The target is a thioredoxin family protein from a Gammaproteobacteria bacterium.

Target sequence: MEVKILGSGCPSCRALNIRVHDALERLESDATVEFVDDYAVMAQYRIMSIPALVIDDQLIFNGMVPQTESLMQLFASFEESRA

Starting antibody Fv, with heavy (H:) and light (L:) chains each numbered sequentially: VH: EVQLQESGPSLVKPSQTLSLTCSVTGDSITDRRISWIRKFPGNKLEYMGYISKSGGTDYHPSLKSRISITRDTSKNQYYLQLNSVTTEDTATYYCASYPGSVWGAGTTVTVSS VL: DIVLTQSPATLSVTPGDSVSLSCRASQSIKLYLHWYQQKSHESPRLLIKYVDARMSGIPSRFSGSGSGTDFTLSINSVETEDFGMYFCQQGHTKPFTFGGGTKLEIK

Folding the sequences together gives this model.
């Protein structure tokens, strides 16, 4: 599972980054995480707002910072669907 | 509560192999991500490598030729092996849970003739 | 390897003073900067992860800021239990690296 966070140094983007890492840590997940702040790379997803979450090149949401527990359920569900 | 404890020899001769054990207690998870970190005299910290949940390893490039991190999930133990040690490997060795939230107490290893 | 340069090497202060510790990265590490404390005869303790997220149980007098290459750990009103070594660590680019440390000592 390859996770990308599309964002900047803004407070919401920092919060999403923390919660994504917390969620994956609590799951003991081997998922890779990339923080993408390059405008050219972000443009290929055509997002309307940051932060955004991408899993395996699929845009999951943008303009949101879900709670860590919600992200855990999301990541666990995504890993189960791949099994 | 998760607790980590390093064990192994405190003195190793040059050219020998350093072998350390990290024992994990208070944890129902037996495939935890575990990192090894060492602190040299003079307060320099080095991230040596880790073992992932899947059992894959990642090592510091300067150590890759002589380091091995392994585990025994039936014992909830994790192992560090460092071959061909020199006096420059004298350090306090720590195991820690990824990403660094829980650390063992550390074990000091001296490499000397 | 990404070099983290911590300054000053030593801070001598009186309890009650407020201080700032600097960590500068040789290239961007985005938000992947963590702060550790190590007191004499203890293991390192993670204080702040991802620039500004305090770990559970860490007093609010500790705060972090910065992004990219320049990061700061601030301690408002230093207490006697705060004396010891402070290290920054980057988790952006392997191999992960630590700064050389700042010693916070009583004046």
């Amino acid at each position: 599972m390859e996770v990308k966070i599309l964002g900047s140094g803004c407070p919401s983007c920092r919060a999403l980054n923390i919660r994504v890492h917390d969620a994956l840590e609590r799951l003991e997940s081997d998922a890779t995480v990339e923080f993408v702040d390059d405008y050219a790379v972000m443009a290929q997803y055509r997002i309307m707002s940051i932060p955004a979450l991408v899993i395996d090149d699929q845009l999951i949401f943008n303009g949101m910072v879900p709670q860590t527990e919600s992200l855990m359920q999301l990541f666990a569900s995504f890993e189960e669907s791949r099994a | 509560e998760v607790q980590l404890q390093e064990s192994g020899p405190s003195l190793v001769k040059p050219s020998q192999t350093l072998s350390l054990t990290c024992s994990v207690t208070g944890d129902s998870i037996t495939d935890r991500r575990i990192s090894w970190i060492r602190k040299f005299p003079g307060n320099k910290l080095e991230y040596m490598g880790y073992i992932s949940k899947s059992g894959g390893t990642d090592y510091h490039p300067s150590l890759k030729s002589r380091i091995s991190i392994t585990r025994d999930t039936s014992k909830n133990q994790y192992y560090l092996q460092l071959n061909s040690v020199t006096t420059e490997d004298t350090a306090t060795y720590y195991c820690a849970s990824y990403p660094g939230s829980v650390w063992g107490a550390g074990t000091t290893v001296t490499v000397s003739s | 390897d990404i070099v983290l340069t911590q300054s000053p090497a030593t801070l001598s202060v009186t309890p009650g003073d407020s201080v700032s510790l600097s960590c500068r990265a040789s290239q961007s590490i985005k938000l992947y900067l963590h702060w550790y404390q190590q007191k004499s005869h203890e293991s390192p303790r993670l204080l702040i992860k991802y620039v500004d997220a305090r770990m559970s149980g860490i007093p609010s007098r500790f705060s972090g800021s910065g992004s990219g290459t320049d990061f700061t750990l601030s301690i408002n009103s230093v207490e006697t239990e705060d004396f010891g070594m402070y290290f920054c660590q980057q988790g952006h680019t392997k191999p992960f690296t630590f700064g050389g440390g700042t010693k916070l000592e009583i004046k």

All structures and changes in binding described here come from computation, not experiment.

## Mutant 1: L:L31Q

L:L31, in CDR-L1, rests against target residues R14 and F35. With glutamine in its place, predicted affinity is lower, and the starting sequence remains the working design. The new side chain still reaches F35 but loses R14. A branched hydrocarbon probably fits between an aromatic ring and an arginine's aliphatic stem better than a polar amide does.

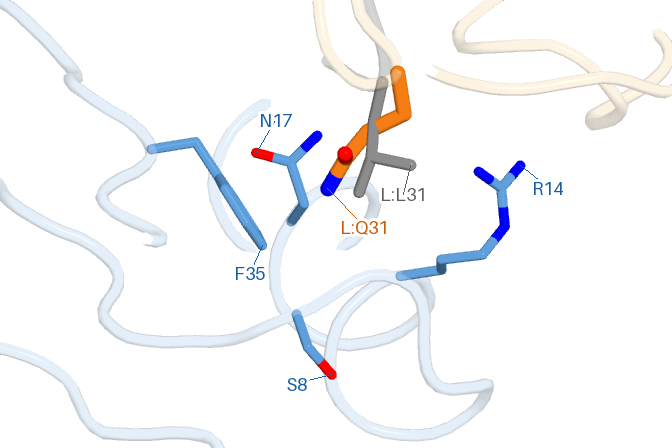
L:L31Q near target S8, R14, N17 and F35, with the old side chain gray, the new one orange and target residues blue. Here and below, any dashes link polar atoms that lie close in one sampled model; the text counts only contacts that most of the models share.

## Mutant 2: L:Y50H

In CDR-L2, L:Y50 lies against target H21 and hydrogen-bonds to it. The histidine mutant is predicted to bind far more weakly and is set aside. No reliable bound structure emerges, so any explanation is tentative: the smaller, more polar ring may cover this part of the helix poorly.

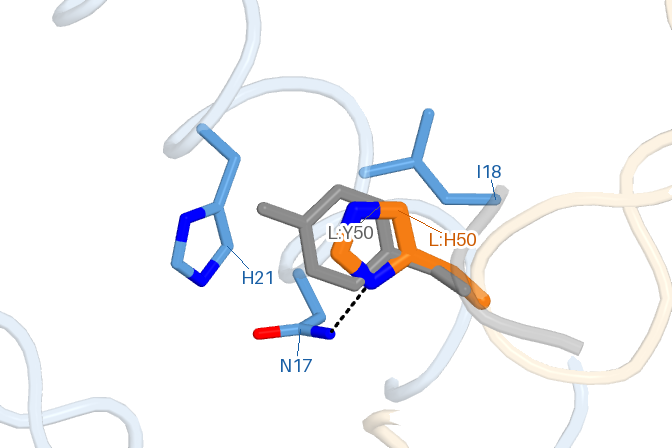
L:Y50H beside target N17, I18 and H21.

## Mutant 3: H:S52H

H:S52, in CDR-H2, only grazes target D30. Histidine leaves predicted affinity about the same, and the serine stays. The ring does settle against D30, but the added contact may be offset by the cost of shielding polar groups from water.

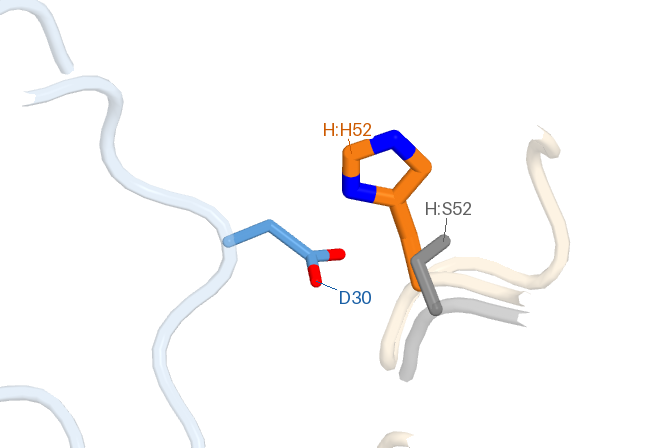
H:S52H beside target D30.

## Mutant 4: L:Y32H

L:Y32 of CDR-L1 hydrogen-bonds to target N17 and H21 while pressing against H21 and F35. The calculation strongly disfavors histidine here, so tyrosine is retained. The mutant cannot be placed on the target with confidence. Histidine is plausibly too short to combine the packing and hydrogen bonding that tyrosine supplies through its ring and hydroxyl.

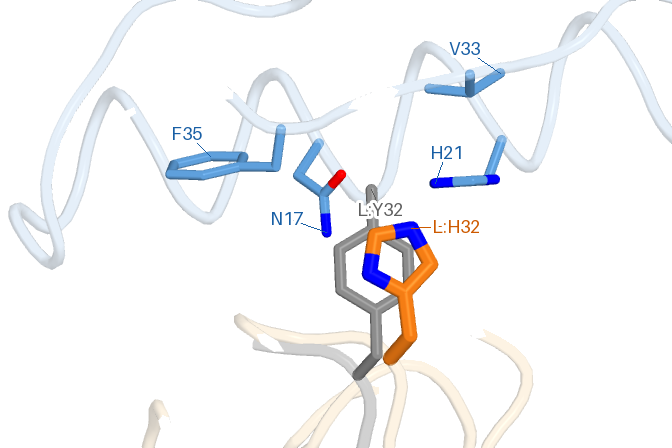
L:Y32H among target N17, H21, V33 and F35.

## Mutant 5: L:Y50L

Leucine now replaces L:Y50, removing the ring and hydroxyl that engage target H21. Predicted binding is essentially unchanged, and the working design keeps tyrosine.

Leucine contacts target I18 and H21, and neighboring L:V51 comes against R14. Across the interface, H:K53 takes over from H:R32 in a salt bridge to target E28, while the backbone hydrogen bonds from H:K53 and H:S54 to D30 disappear. The hydrogen bond to H21 thus seems dispensable when nonpolar packing replaces it, which histidine would provide less well.

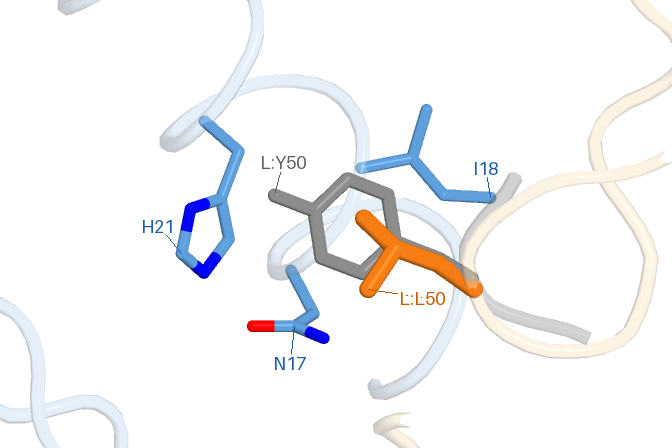
L:Y50L beside target N17, I18 and H21.

## Mutant 6: H:K53R

H:K53 of CDR-H2 lies along target E28, and its backbone hydrogen-bonds to D30. The arginine mutant is expected to be a stronger binder and becomes the working design. It preserves both contacts and adds a hydrogen bond to the backbone of target L27. The guanidinium group, with greater reach and more donors than lysine's amine, probably finds this loop's backbone more easily while keeping a positive charge near the acidic residues.

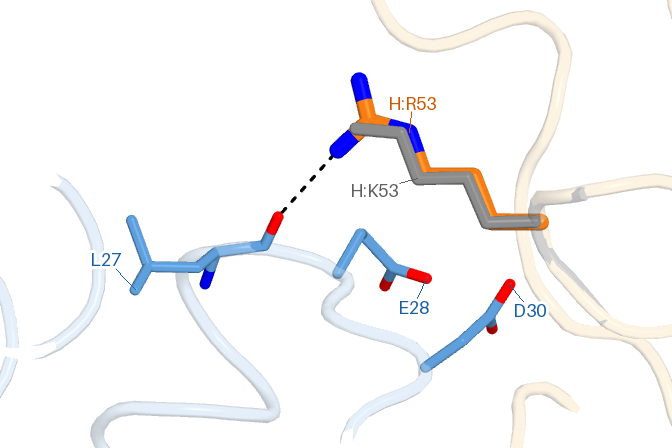
H:K53R with target L27, E28 and D30.

## Mutant 7: H:S52W

Tryptophan is substituted for H:S52, which makes only glancing contact with target D30. The calculation shows no clear preference, and the substitution is not kept. The indole leans on D30, but H:R33 loses a salt bridge it makes to target E28 in the working design. The bulky ring may gain one contact at the expense of another.

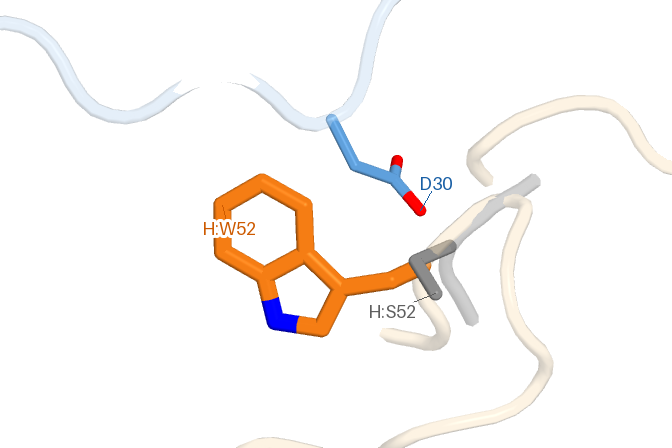
H:S52W beside target D30.

## Mutant 8: L:K30F

L:K30, in CDR-L1, hydrogen-bonds to the backbone of target F35 and contacts both F35 and D37. Predicted affinity is much lower with phenylalanine, and lysine stays. The modelled complex is too uncertain to assign new contacts. A rigid, neutral ring is probably a poor substitute for a flexible, positively charged donor beside exposed backbone and an aspartate.

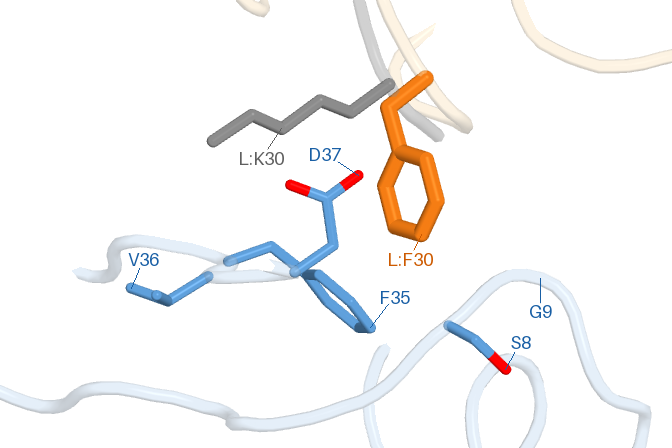
L:K30F near target S8, G9, F35, V36 and D37.

## Mutant 9: H:S101A

H:S101 of CDR-H3 hydrogen-bonds to target E25 in the starting model but has no persistent target contact in the working design. The alanine mutant is predicted to bind about equally well and is not carried forward. Alanine makes no consistent contact either, suggesting that the hydroxyl contributes little.

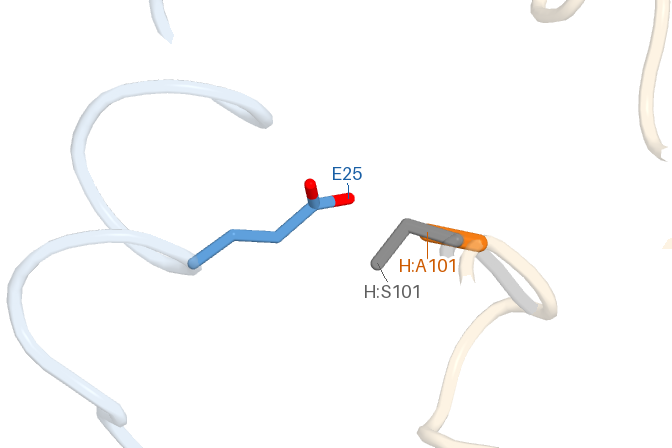
H:S101A near target E25.

## Mutant 10: L:K49F

The framework residue L:K49 forms salt bridges with target D22 and E25. With phenylalanine there, the antibody is expected to be a much weaker binder, so the working design is unchanged. No dependable binding geometry is found. The likely cause is that two carboxylates on one face of the helix lose their shared positive partner and meet a nonpolar ring instead.

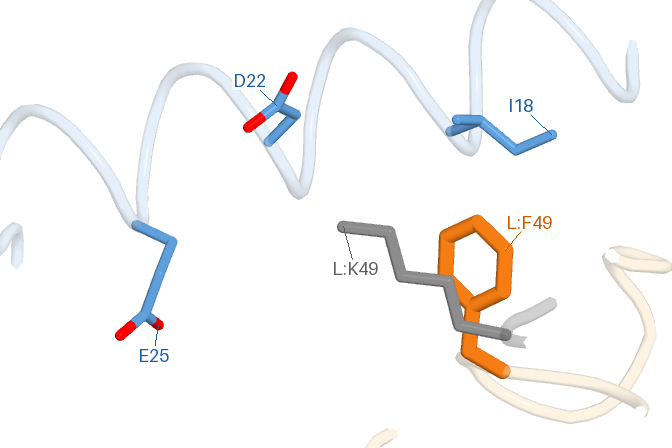
L:K49F near target I18, D22 and E25.

## Mutant 11: H:R33M

H:R33, in CDR-H1, engages target E28 through a salt bridge and a backbone hydrogen bond, and also bonds to the backbone of S29. Methionine is disfavored by the calculation, and arginine is retained.

The new residue has no lasting hold on the target. H:R53 gains a salt bridge to E28 but loses its hydrogen bonds to L27 and D30, and H:R32 loses its own bridge to E28. The charged head of H:R33 therefore appears to organize a wider network around this target loop.

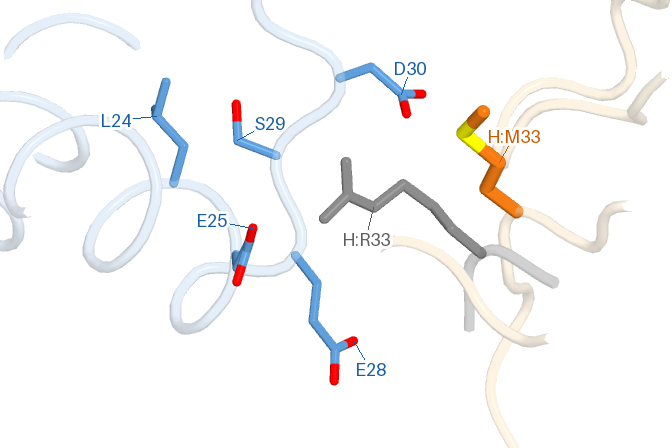
H:R33M near target L24, E25, E28, S29 and D30.

## Mutant 12: L:Y50Q

Glutamine takes the place of L:Y50, the tyrosine stacked against and bonded to target H21. Predicted affinity is far lower, and the mutant is dropped. Glutamine nevertheless hydrogen-bonds to target N17 and the backbone of I18, and touches I18 and H21, so the contacts alone do not explain the loss. Taken with histidine and leucine, the result suggests that this position needs a substantial hydrophobic surface more than it needs hydrogen bonds.

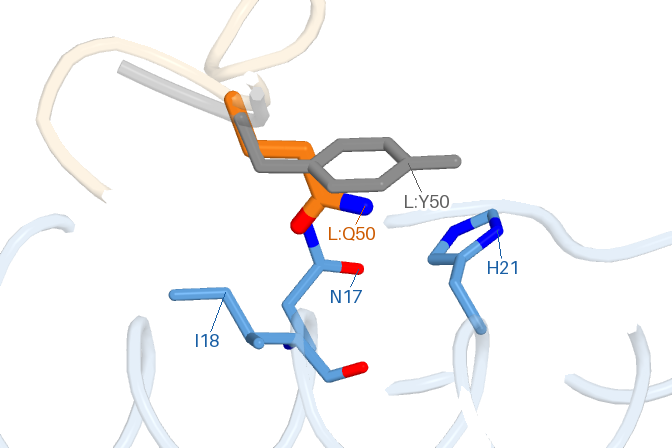
L:Y50Q beside target N17, I18 and H21.

## Mutant 13: H:S52L

H:S52, still at the fringe of target D30, is changed to leucine. This mutant is predicted to bind more tightly and becomes the working design, with H:K53R retained.

Leucine packs against D30, H:R33 adds packing against target E28, and the backbone of framework residue L:G66 gains a hydrogen bond to target R14. Histidine and tryptophan also reach D30, so that contact cannot be the whole reason. A medium-sized aliphatic side chain may fill the space more comfortably than a ring.

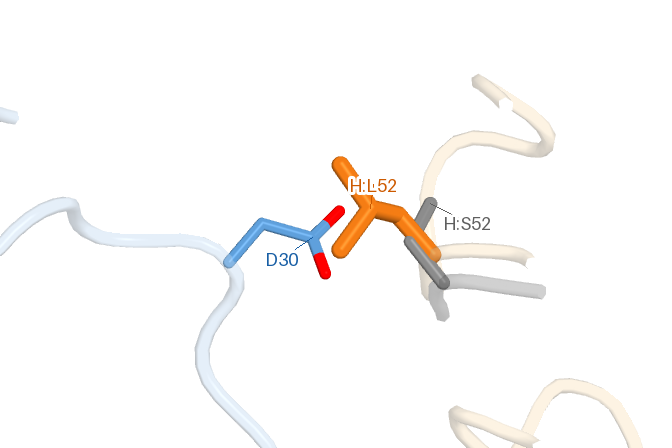
H:S52L beside target D30.

## Mutant 14: L:D52E

L:D52 of CDR-L2 forms a salt bridge with target R14. With glutamate, predicted affinity is higher, and the substitution joins the working design. The salt bridge persists, the longer side chain also packs against R14, and L:Y50 gains a hydrogen bond to target E25. The extra methylene probably lets the residue lie along the arginine while maintaining the charge pair.

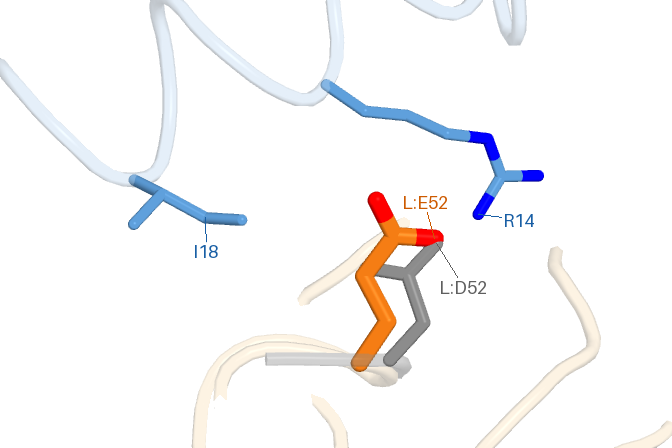
L:D52E with target R14 and I18.

## Mutant 15: H:I29L

H:I29, in CDR-H1, touches target E28 in the working design. Exchanging it for leucine makes little difference to predicted binding, and isoleucine stays. Leucine keeps the contact, although H:R32 loses its salt bridge to E28. The two isomers seem to serve similarly, and that bridge may not be decisive by itself.

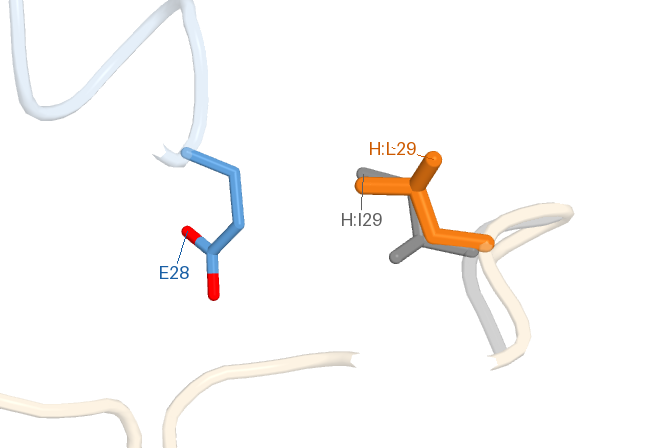
H:I29L beside target E28.

## What the target asks of a binder

The best design carries H:S52L + H:K53R + L:D52E and is predicted to bind much more tightly than the starting antibody, with a confidently modelled interface.

Final sequence: VH: EVQLQESGPSLVKPSQTLSLTCSVTGDSITDRRISWIRKFPGNKLEYMGYILRSGGTDYHPSLKSRISITRDTSKNQYYLQLNSVTTEDTATYYCASYPGSVWGAGTTVTVSS VL: DIVLTQSPATLSVTPGDSVSLSCRASQSIKLYLHWYQQKSHESPRLLIKYVEARMSGIPSRFSGSGSGTDFTLSINSVETEDFGMYFCQQGHTKPFTFGGGTKLEIK

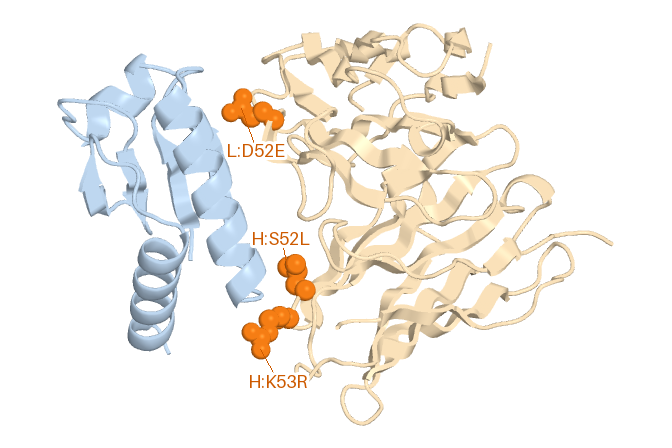
The final complex, with the target pale blue, the binder pale orange and side chains that differ from the start as orange spheres.

Along the target's helix and adjoining strand, the predictions favor light-chain residues that pair hydrophobic packing with complementary charge. L:Y32 spans target N17, H21 and F35, and L:L31 supplies nonpolar contact with R14 and F35. Position L:50 takes tyrosine or leucine against target H21. Lysines suit L:49, facing target D22 and E25, and L:30, facing the F35 backbone and D37. Opposite target R14, glutamate is preferred to aspartate at L:52.

At the target's acidic E28–D30 loop, the predictions favor arginines at H:33 and H:53, which can bond to exposed backbone, with leucine at H:52. Rings at H:52 bring no predicted gain, and the conservative substitutions at H:29 and H:101 matter little.

The calculations argue against replacing the positive charges at L:30, L:49 or H:33 with hydrophobic groups, shortening L:Y32 to histidine, and putting smaller or more polar residues such as glutamine into the packing sites at L:31 and L:50 unless they preserve a hydrophobic surface.